Nanobody substitutions against a bacterial chorismate mutase

The target, a bacterial chorismate mutase: MELLKPYRARIDALDDKIVDLLVERAGIIAEVGHLKAREGIPAILQDRVDQVRERNAARAAEKGLDPDLVRALYAMLIQWSCDLEEQIKAEKAA

The starting nanobody, numbered sequentially along its chain: QVQLVESGGGLVQAGGSLRLSCAASGFTGIPIIDYWYRQAPGKEREWVAAIMIYVGSTRYADSVKGRFTISRDNAKNTVYLQMNSLKPEDTAVYYCNVEAISRRIRLEDYWGQGTQVTVSA

Structure prediction before any mutation:
């Protein structure tokens, strides 16, 4: 499908950027986890979890993207992030 | 296979300067924090400095604040320790240490072999 190749190249470039941003986000989450462990702050703050999910869903809606898609994506990201922060807390408490 | 290679150690007179380097390669996870530690003969290894790779903030032990600067070249995956106003008390083997997130959401620490810094009076 030669007609699709230039569009697939553009999508691949965007997906590369998305992955790079996910890596950066993961690094920042881990660094925040170390701060929380040093300061005695809980790894999981449920009101912040809900705020992050709903803030991004609302921003998606403002831009015409399905907010339920974004809510689902952020639920997965948040679960991964909470798991990482709990791992950091457990290793630094030991 | 993760490799950390320190360089830049040596013999220097008090008041002098050295710059240590630690080149990193072979990570399968996400490096997040670079550390420098040092160990003098007969003493326990002590933390010297840290740099957060993504946030960029730095932290220092009180004994080196104002004299040592940690920095990173992301393109070369290399961390540096600029050591100024060196004192005989800074004599130690200096180790780089990299903390990374593994693909299984575990923290892993990788250590270099160390580089000797000797500060003569």
């Amino acid at each position: 499908m030669e007609l699709l190749k230039p569009y697939r190249a553009r999508i691949d470039a965007l997906d590369d950027k998305i992955v790079d941003l996910l890596v950066e986000r993961a690094g920042i989450i881990a660094e925040v986890g170390h701060l929380k462990a040093r300061e005695g702050i809980p790894a999981i703050l449920q009101d912040r979890v809900d705020q992050v999910r709903e803030r991004n869903a609302a921003r998606a809606a403002e831009k015409g993207l399905d907010p339920d898609l974004v809510r689902a994506l952020y639920a997965m990201l948040i679960q991964w992030s909470c798991d990482l922060e709990e791992q950091i807390k457990a290793e630094k408490a030991a | 296979q993760v490799q950390l290679v320190e360089s830049g150690g040596g013999l220097v007179q008090a008041g002098g300067s050295l710059r240590l380097s630690c080149a990193a390669s072979g990570f399968t996870g996400i490096p997040i924090i670079d550390y420098w530690y040092r160990q003098a003969p007969g003493k326990e290894r002590e933390w010297v400095a840290a740099i957060m790779i993504y946030v960029g903030s730095t932290r220092y032990a009180d004994s080196v604040k104002g004299r040592f600067t940690i920095s990173r070249d992301n393109a070369k995956n290399t961390v540096y320790l600029q050591m100024n106003s060196l004192k005989p008390e800074d004599t130690a083997v200096y180790y780089c240490n990299v903390e990374a997130i593994s693909r299984r959401i575990r923290l892993e620490d990788y250590w270099g072999q160390g580089t000797q810094v000797t500060v003569s009076a």

All structures and outcomes described here were predicted by computation, and none was measured in the laboratory.

The first variant, Ile32Thr + Tyr54Phe, was predicted to diminish binding. In the binder's CDR1, threonine still lay against target Ala30. In CDR2, phenylalanine kept tyrosine's packing on target Glu24, Gly27 and Glu31 and its backbone hydrogen bond to Glu31. The unchanged contacts did not explain the loss or single out either substitution.

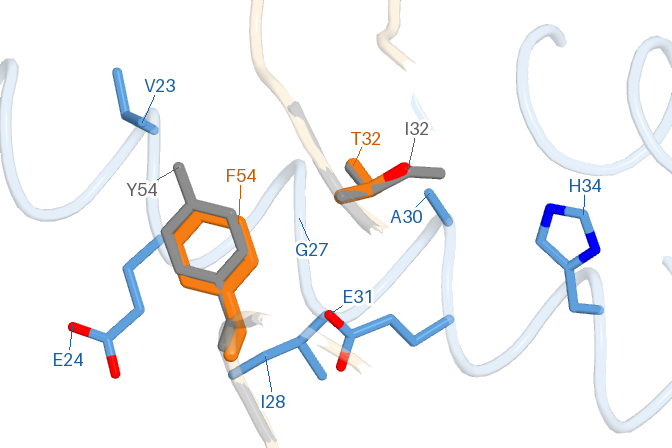
Ile32Thr + Tyr54Phe, with old side chains in gray, new ones in orange, and target residues including Glu24, Gly27, Ala30 and Glu31 in blue. The close-ups each come from a single predicted structure, whose polar contacts are dashed; some don't hold up in repeat predictions, and the text doesn't count them.

With Ile101Leu in CDR3, predicted affinity was far lower than for the starting design. Isoleucine had bridged target Ala30 and Leu84, whereas the variant could not be placed reliably on the target. Moving the side chain's branch point may have fitted poorly in the loop as it then stood.

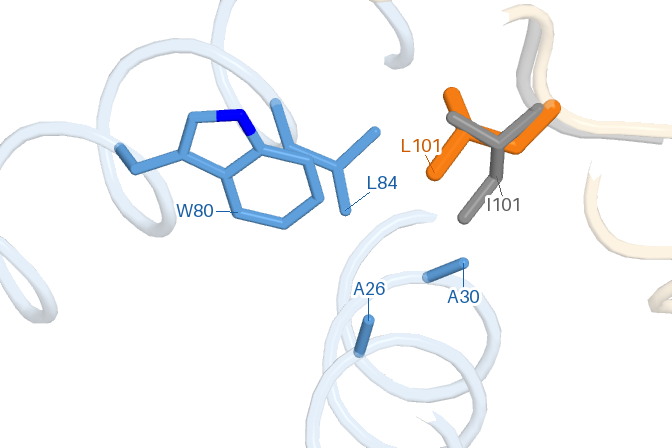
Ile101Leu among target Ala26, Ala30, Trp80 and Leu84.

Leu107Asn, also in CDR3, was expected to give a much weaker binder. Leucine had rested on target Ile88 and Glu91, and no dependable bound structure emerged with asparagine. A polar amide was probably a poor replacement for hydrocarbon against Ile88.

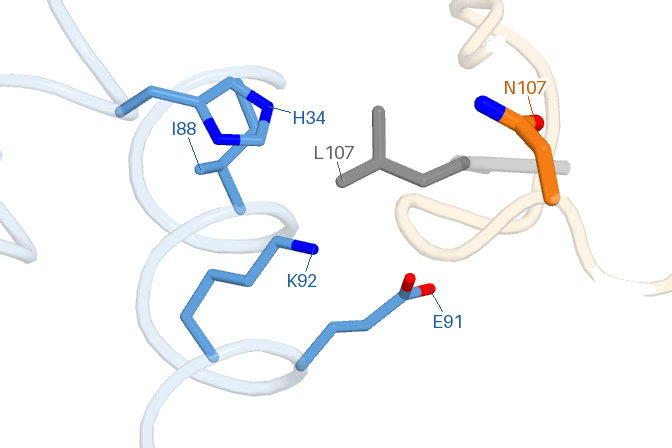
Leu107Asn overlaid on the earlier design's pose, beside target His34, Ile88, Glu91 and Lys92.

Met52Ser in CDR2 weakened predicted binding. Both side chains touched target Glu31, but with serine the backbone of binder Ile53, Tyr54 and Val55 lost its hydrogen bonds to that glutamate. Binder Ser57 bonded to it instead, while binder Val55 and Ile101 gained packing on target Ile28 and Trp80, respectively. These gains apparently did not make up for the backbone's grip on the carboxylate.

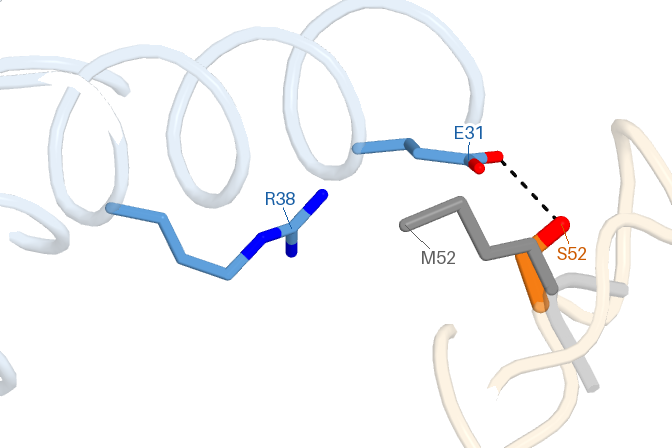
Met52Ser near target Glu31 and Arg38.

Further along CDR2, Arg59Thr lowered predicted affinity. The arginine had packed against target Arg38 despite their shared positive charge. Threonine made no lasting contact, although binder Ile105 now reached target Gln87. The long side chain's packing seemed to be worth more than relief from repulsion.

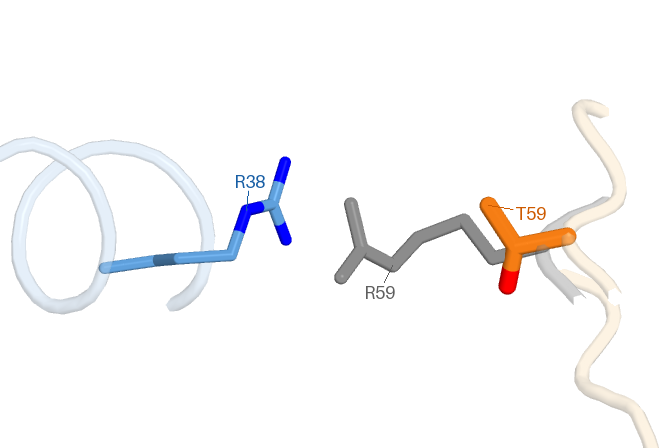
Arg59Thr opposite target Arg38.

Tyr35Leu + Ile53Phe was predicted to diminish binding sharply. Binder Tyr35 in CDR1 had only grazed target His34, and Ile53 in CDR2 had bonded to target Glu31 through its backbone. The variant yielded no trustworthy complex, and the loss could not be assigned to either substitution.

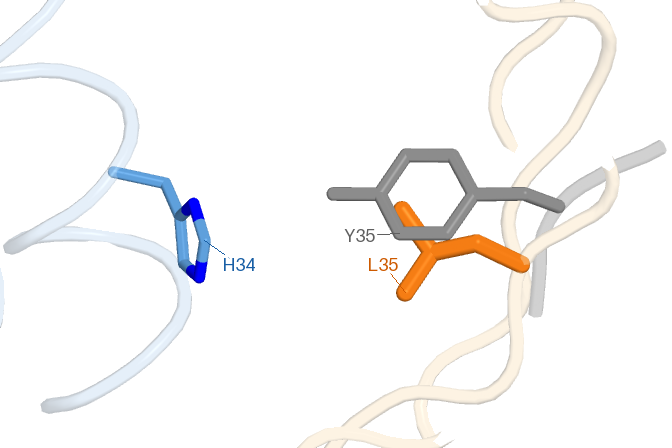
Tyr35Leu beside target His34.

Ile105Gln in CDR3 was predicted to boost binding. Isoleucine had lain across target Trp80, Asp83 and Leu84. Glutamine kept the packing on Trp80 and Leu84, hydrogen-bonded to the backbone of Trp80, and bonded through its own backbone to target Gln87. A polar tip on a hydrocarbon stem appeared to suit this helix, and the variant became the best design so far.

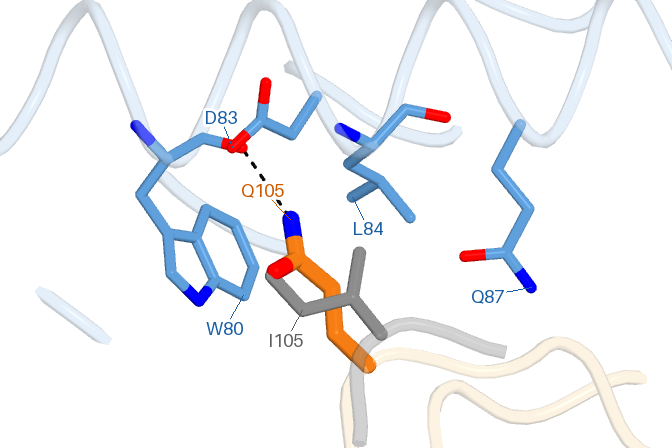
Ile105Gln against target Trp80, Asp83, Leu84 and Gln87.

Adding Tyr35Phe to that design made predicted binding much weaker. Without its hydroxyl, the binder residue lost its glancing touch on target His34. So faint a contact hardly explained the size of the drop, and the hydroxyl may instead have helped to organize the nanobody's own binding surface.

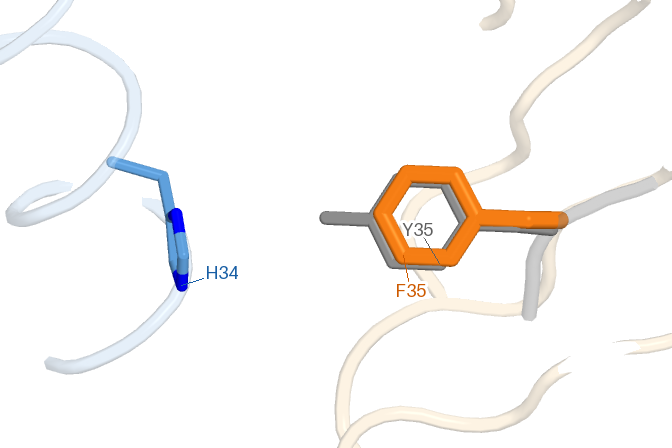
Tyr35Phe next to target His34.

The variant Arg59Trp + Gln105Leu was expected to be a weaker binder. Tryptophan traded the contact with target Arg38 for one with target Leu35, which binder Met52 now also touched. Leucine kept only the packing on target Trp80 and none of glutamine's hydrogen bonds. Either change could have been responsible.

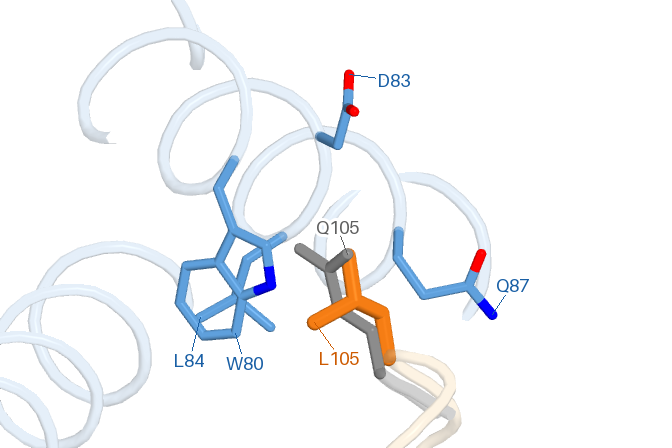
Gln105Leu alongside target Trp80, Asp83, Leu84 and Gln87.

Predicted affinity was lower with Ile53Val. The backbone hydrogen bond from this CDR2 position to target Glu31 survived, so the contacts offered no explanation. The smaller side chain may have supported the loop less well.

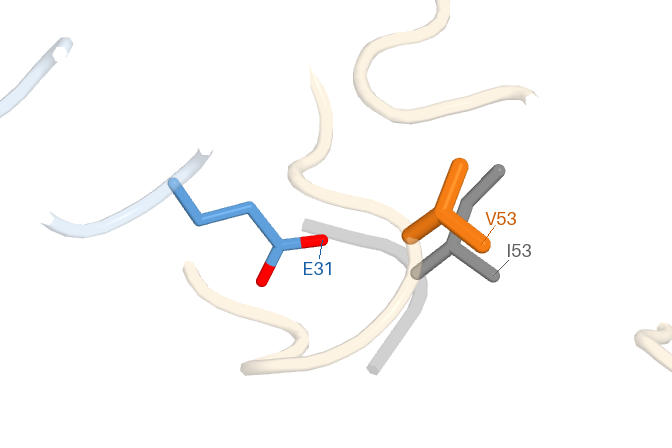
Ile53Val near target Glu31.

With Met52Glu, predicted binding was stronger. Glutamate lay against target Glu31 as methionine had, now bringing like charges together, and binder Val55 lost its packing on Glu31. These contacts did not account for the gain, though longer-range attraction to target Arg38 may have contributed. The substitution joined Ile105Gln in the best design so far.

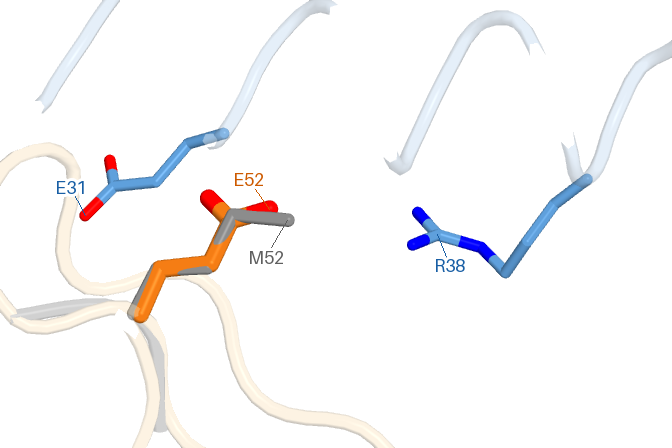
Met52Glu beside target Glu31 and Arg38.

Ile53Leu left predicted affinity about the same and was not kept. The backbone bond to target Glu31 again persisted. Taken with the valine result, this suggested that side-chain bulk mattered more here than the position of the branch.

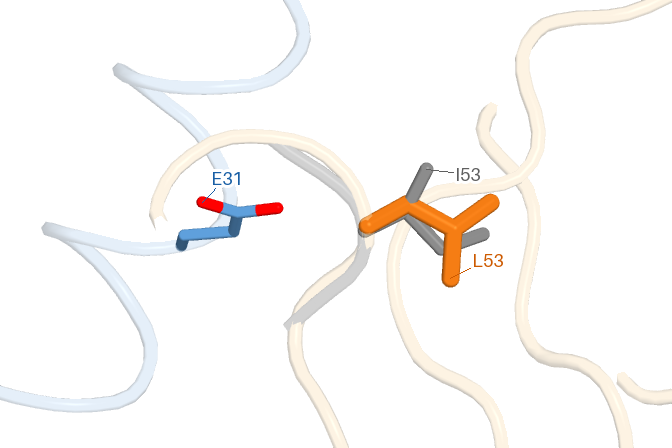
Ile53Leu next to target Glu31.

For Ile53Glu + Tyr54Leu, predicted affinity was far lower. Both original residues had bonded to target Glu31 through the backbone, and the tyrosine had covered target Glu24, Gly27, Ile28 and Glu31. The variant had no reliable binding geometry. Extra negative charge near an acidic patch and loss of the ring were both plausible causes.

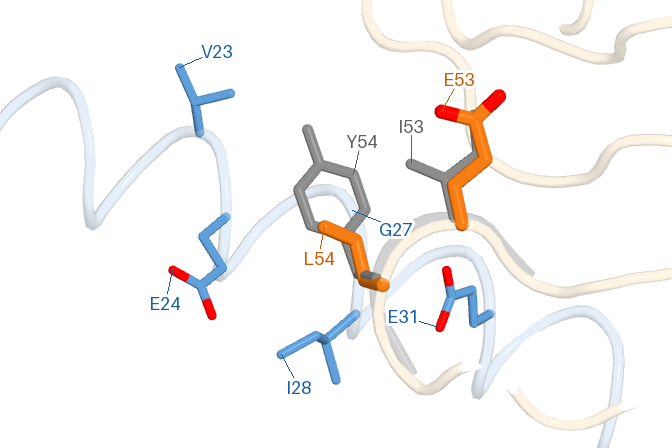
Ile53Glu + Tyr54Leu with target Val23, Glu24, Gly27, Ile28 and Glu31.

The charge reversal Glu52Lys was predicted to diminish binding greatly. Lysine still touched target Glu31 but put a positive charge close to target Arg38. Binder Arg59 lost its packing on Arg38, as did binder Val55 on target Ile28. The charge preference at binder position 52 thus seemed to be set more by Arg38 than by Glu31.

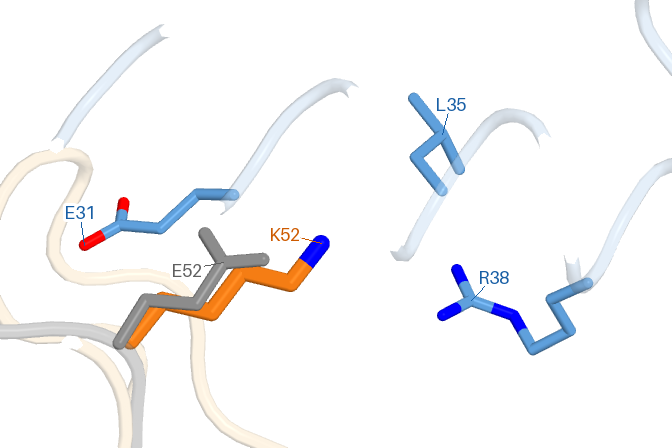
Glu52Lys among target Glu31, Leu35 and Arg38.

Ile101Leu + Ser102Gly in CDR3 was expected to give a stronger binder, and both substitutions were carried forward. Leucine kept the contact with target Leu84 but not with Ala30, and neither serine nor glycine steadily touched the target. Binder Gln105 gained packing on target Asp83 and a hydrogen bond to the backbone of target Leu84. Since Ile101Leu alone had fared badly, glycine's flexibility may have let the loop accommodate it, although Met52Glu and Ile105Gln were also present by now.

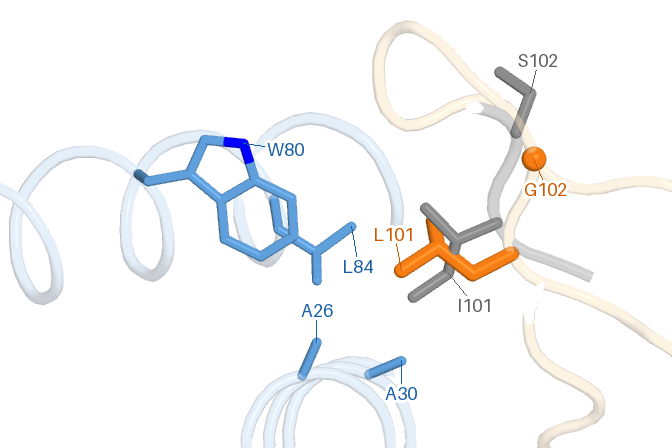
Ile101Leu + Ser102Gly near target Ala26, Ala30, Trp80 and Leu84.

Tyr54Val gave weaker predicted binding than the best design so far. Valine kept the backbone bond to target Glu31 and the packing on target Gly27, Ile28 and Glu31, but fell short of Glu24. Binder Val55 regained contact with Glu31, which apparently did not replace the ring's reach along the helix.

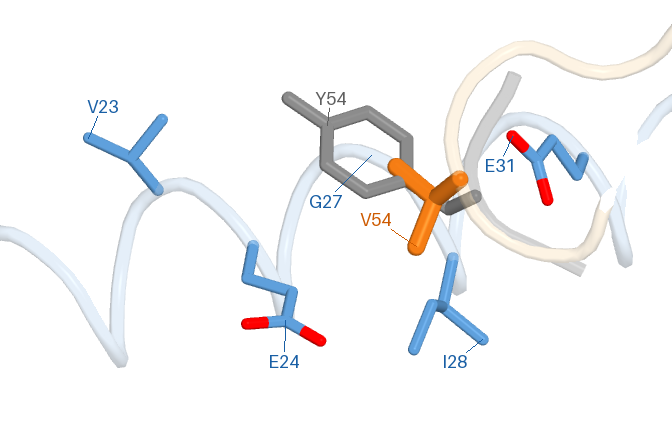
Tyr54Val against target Val23, Glu24, Gly27, Ile28 and Glu31.

Ile32Thr + Arg59Gln lowered predicted affinity. Threonine still met target Ala30 and glutamine still met target Arg38, so the contacts left the decline unexplained. Smaller side chains may have packed less fully, but neither substitution was tried alone.

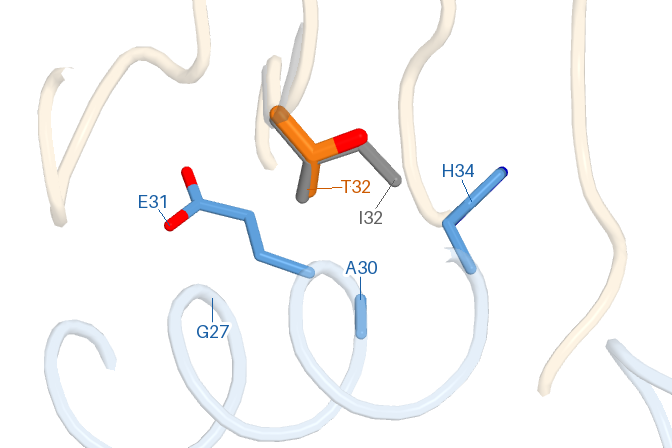
Ile32Thr beside target Gly27, Ala30, Glu31 and His34.

With Gln105Val, the nanobody was expected to be a much weaker binder. Valine stayed against target Trp80 and Leu84 but lost the hydrogen bonds to their backbone and the contact with target Asp83. This supported the inference that the amide supplied something hydrocarbon could not.

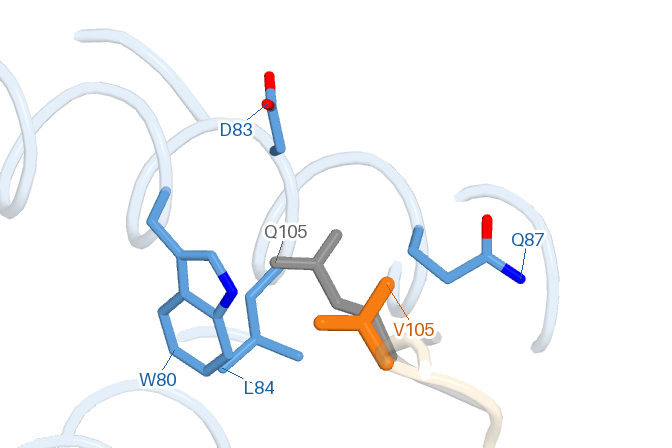
Gln105Val with target Trp80, Asp83, Leu84 and Gln87.

The best design overall carried Met52Glu + Ile101Leu + Ser102Gly + Ile105Gln. Its predicted affinity was far higher than that of the starting nanobody, and its interface was modelled with moderate confidence.

The final sequence: QVQLVESGGGLVQAGGSLRLSCAASGFTGIPIIDYWYRQAPGKEREWVAAIEIYVGSTRYADSVKGRFTISRDNAKNTVYLQMNSLKPEDTAVYYCNVEALGRRQRLEDYWGQGTQVTVSA

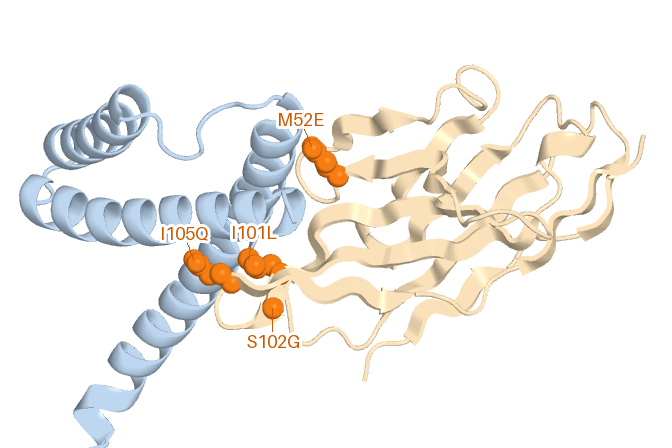
The final complex, with the target in pale blue, the binder in pale orange and the side chains that differ from the start as orange spheres.

The predictions favored a binder that engaged two helical stretches of this target. On the first, the backbone of binder residues 53 to 55 held target Glu31. This region did best with glutamate at binder position 52, isoleucine or leucine at 53, tyrosine at 54 reaching to target Glu24, and arginine at 59 against target Arg38. Binder Ile30, Ile32 and Ile33 added nonpolar packing on target Val23, Ala30 and His34.

On the second stretch, the predictions favored glutamine at binder position 105, bonding to the backbone of target Trp80 and Leu84. Beside it they favored leucine at 101, paired with glycine at 102, against target Leu84, and leucine at 107 against target Ile88 and Glu91. Binder Glu99 formed a hydrogen bond with target His34 and a salt bridge with target Lys92, but was never varied.

The predictions argued against serine or lysine at binder position 52, smaller side chains at 53, 54 or 59, a purely aliphatic residue at 105, asparagine at 107, and Ile101Leu on its own. They also favored keeping binder Tyr35, hydroxyl included, however little it touched the target.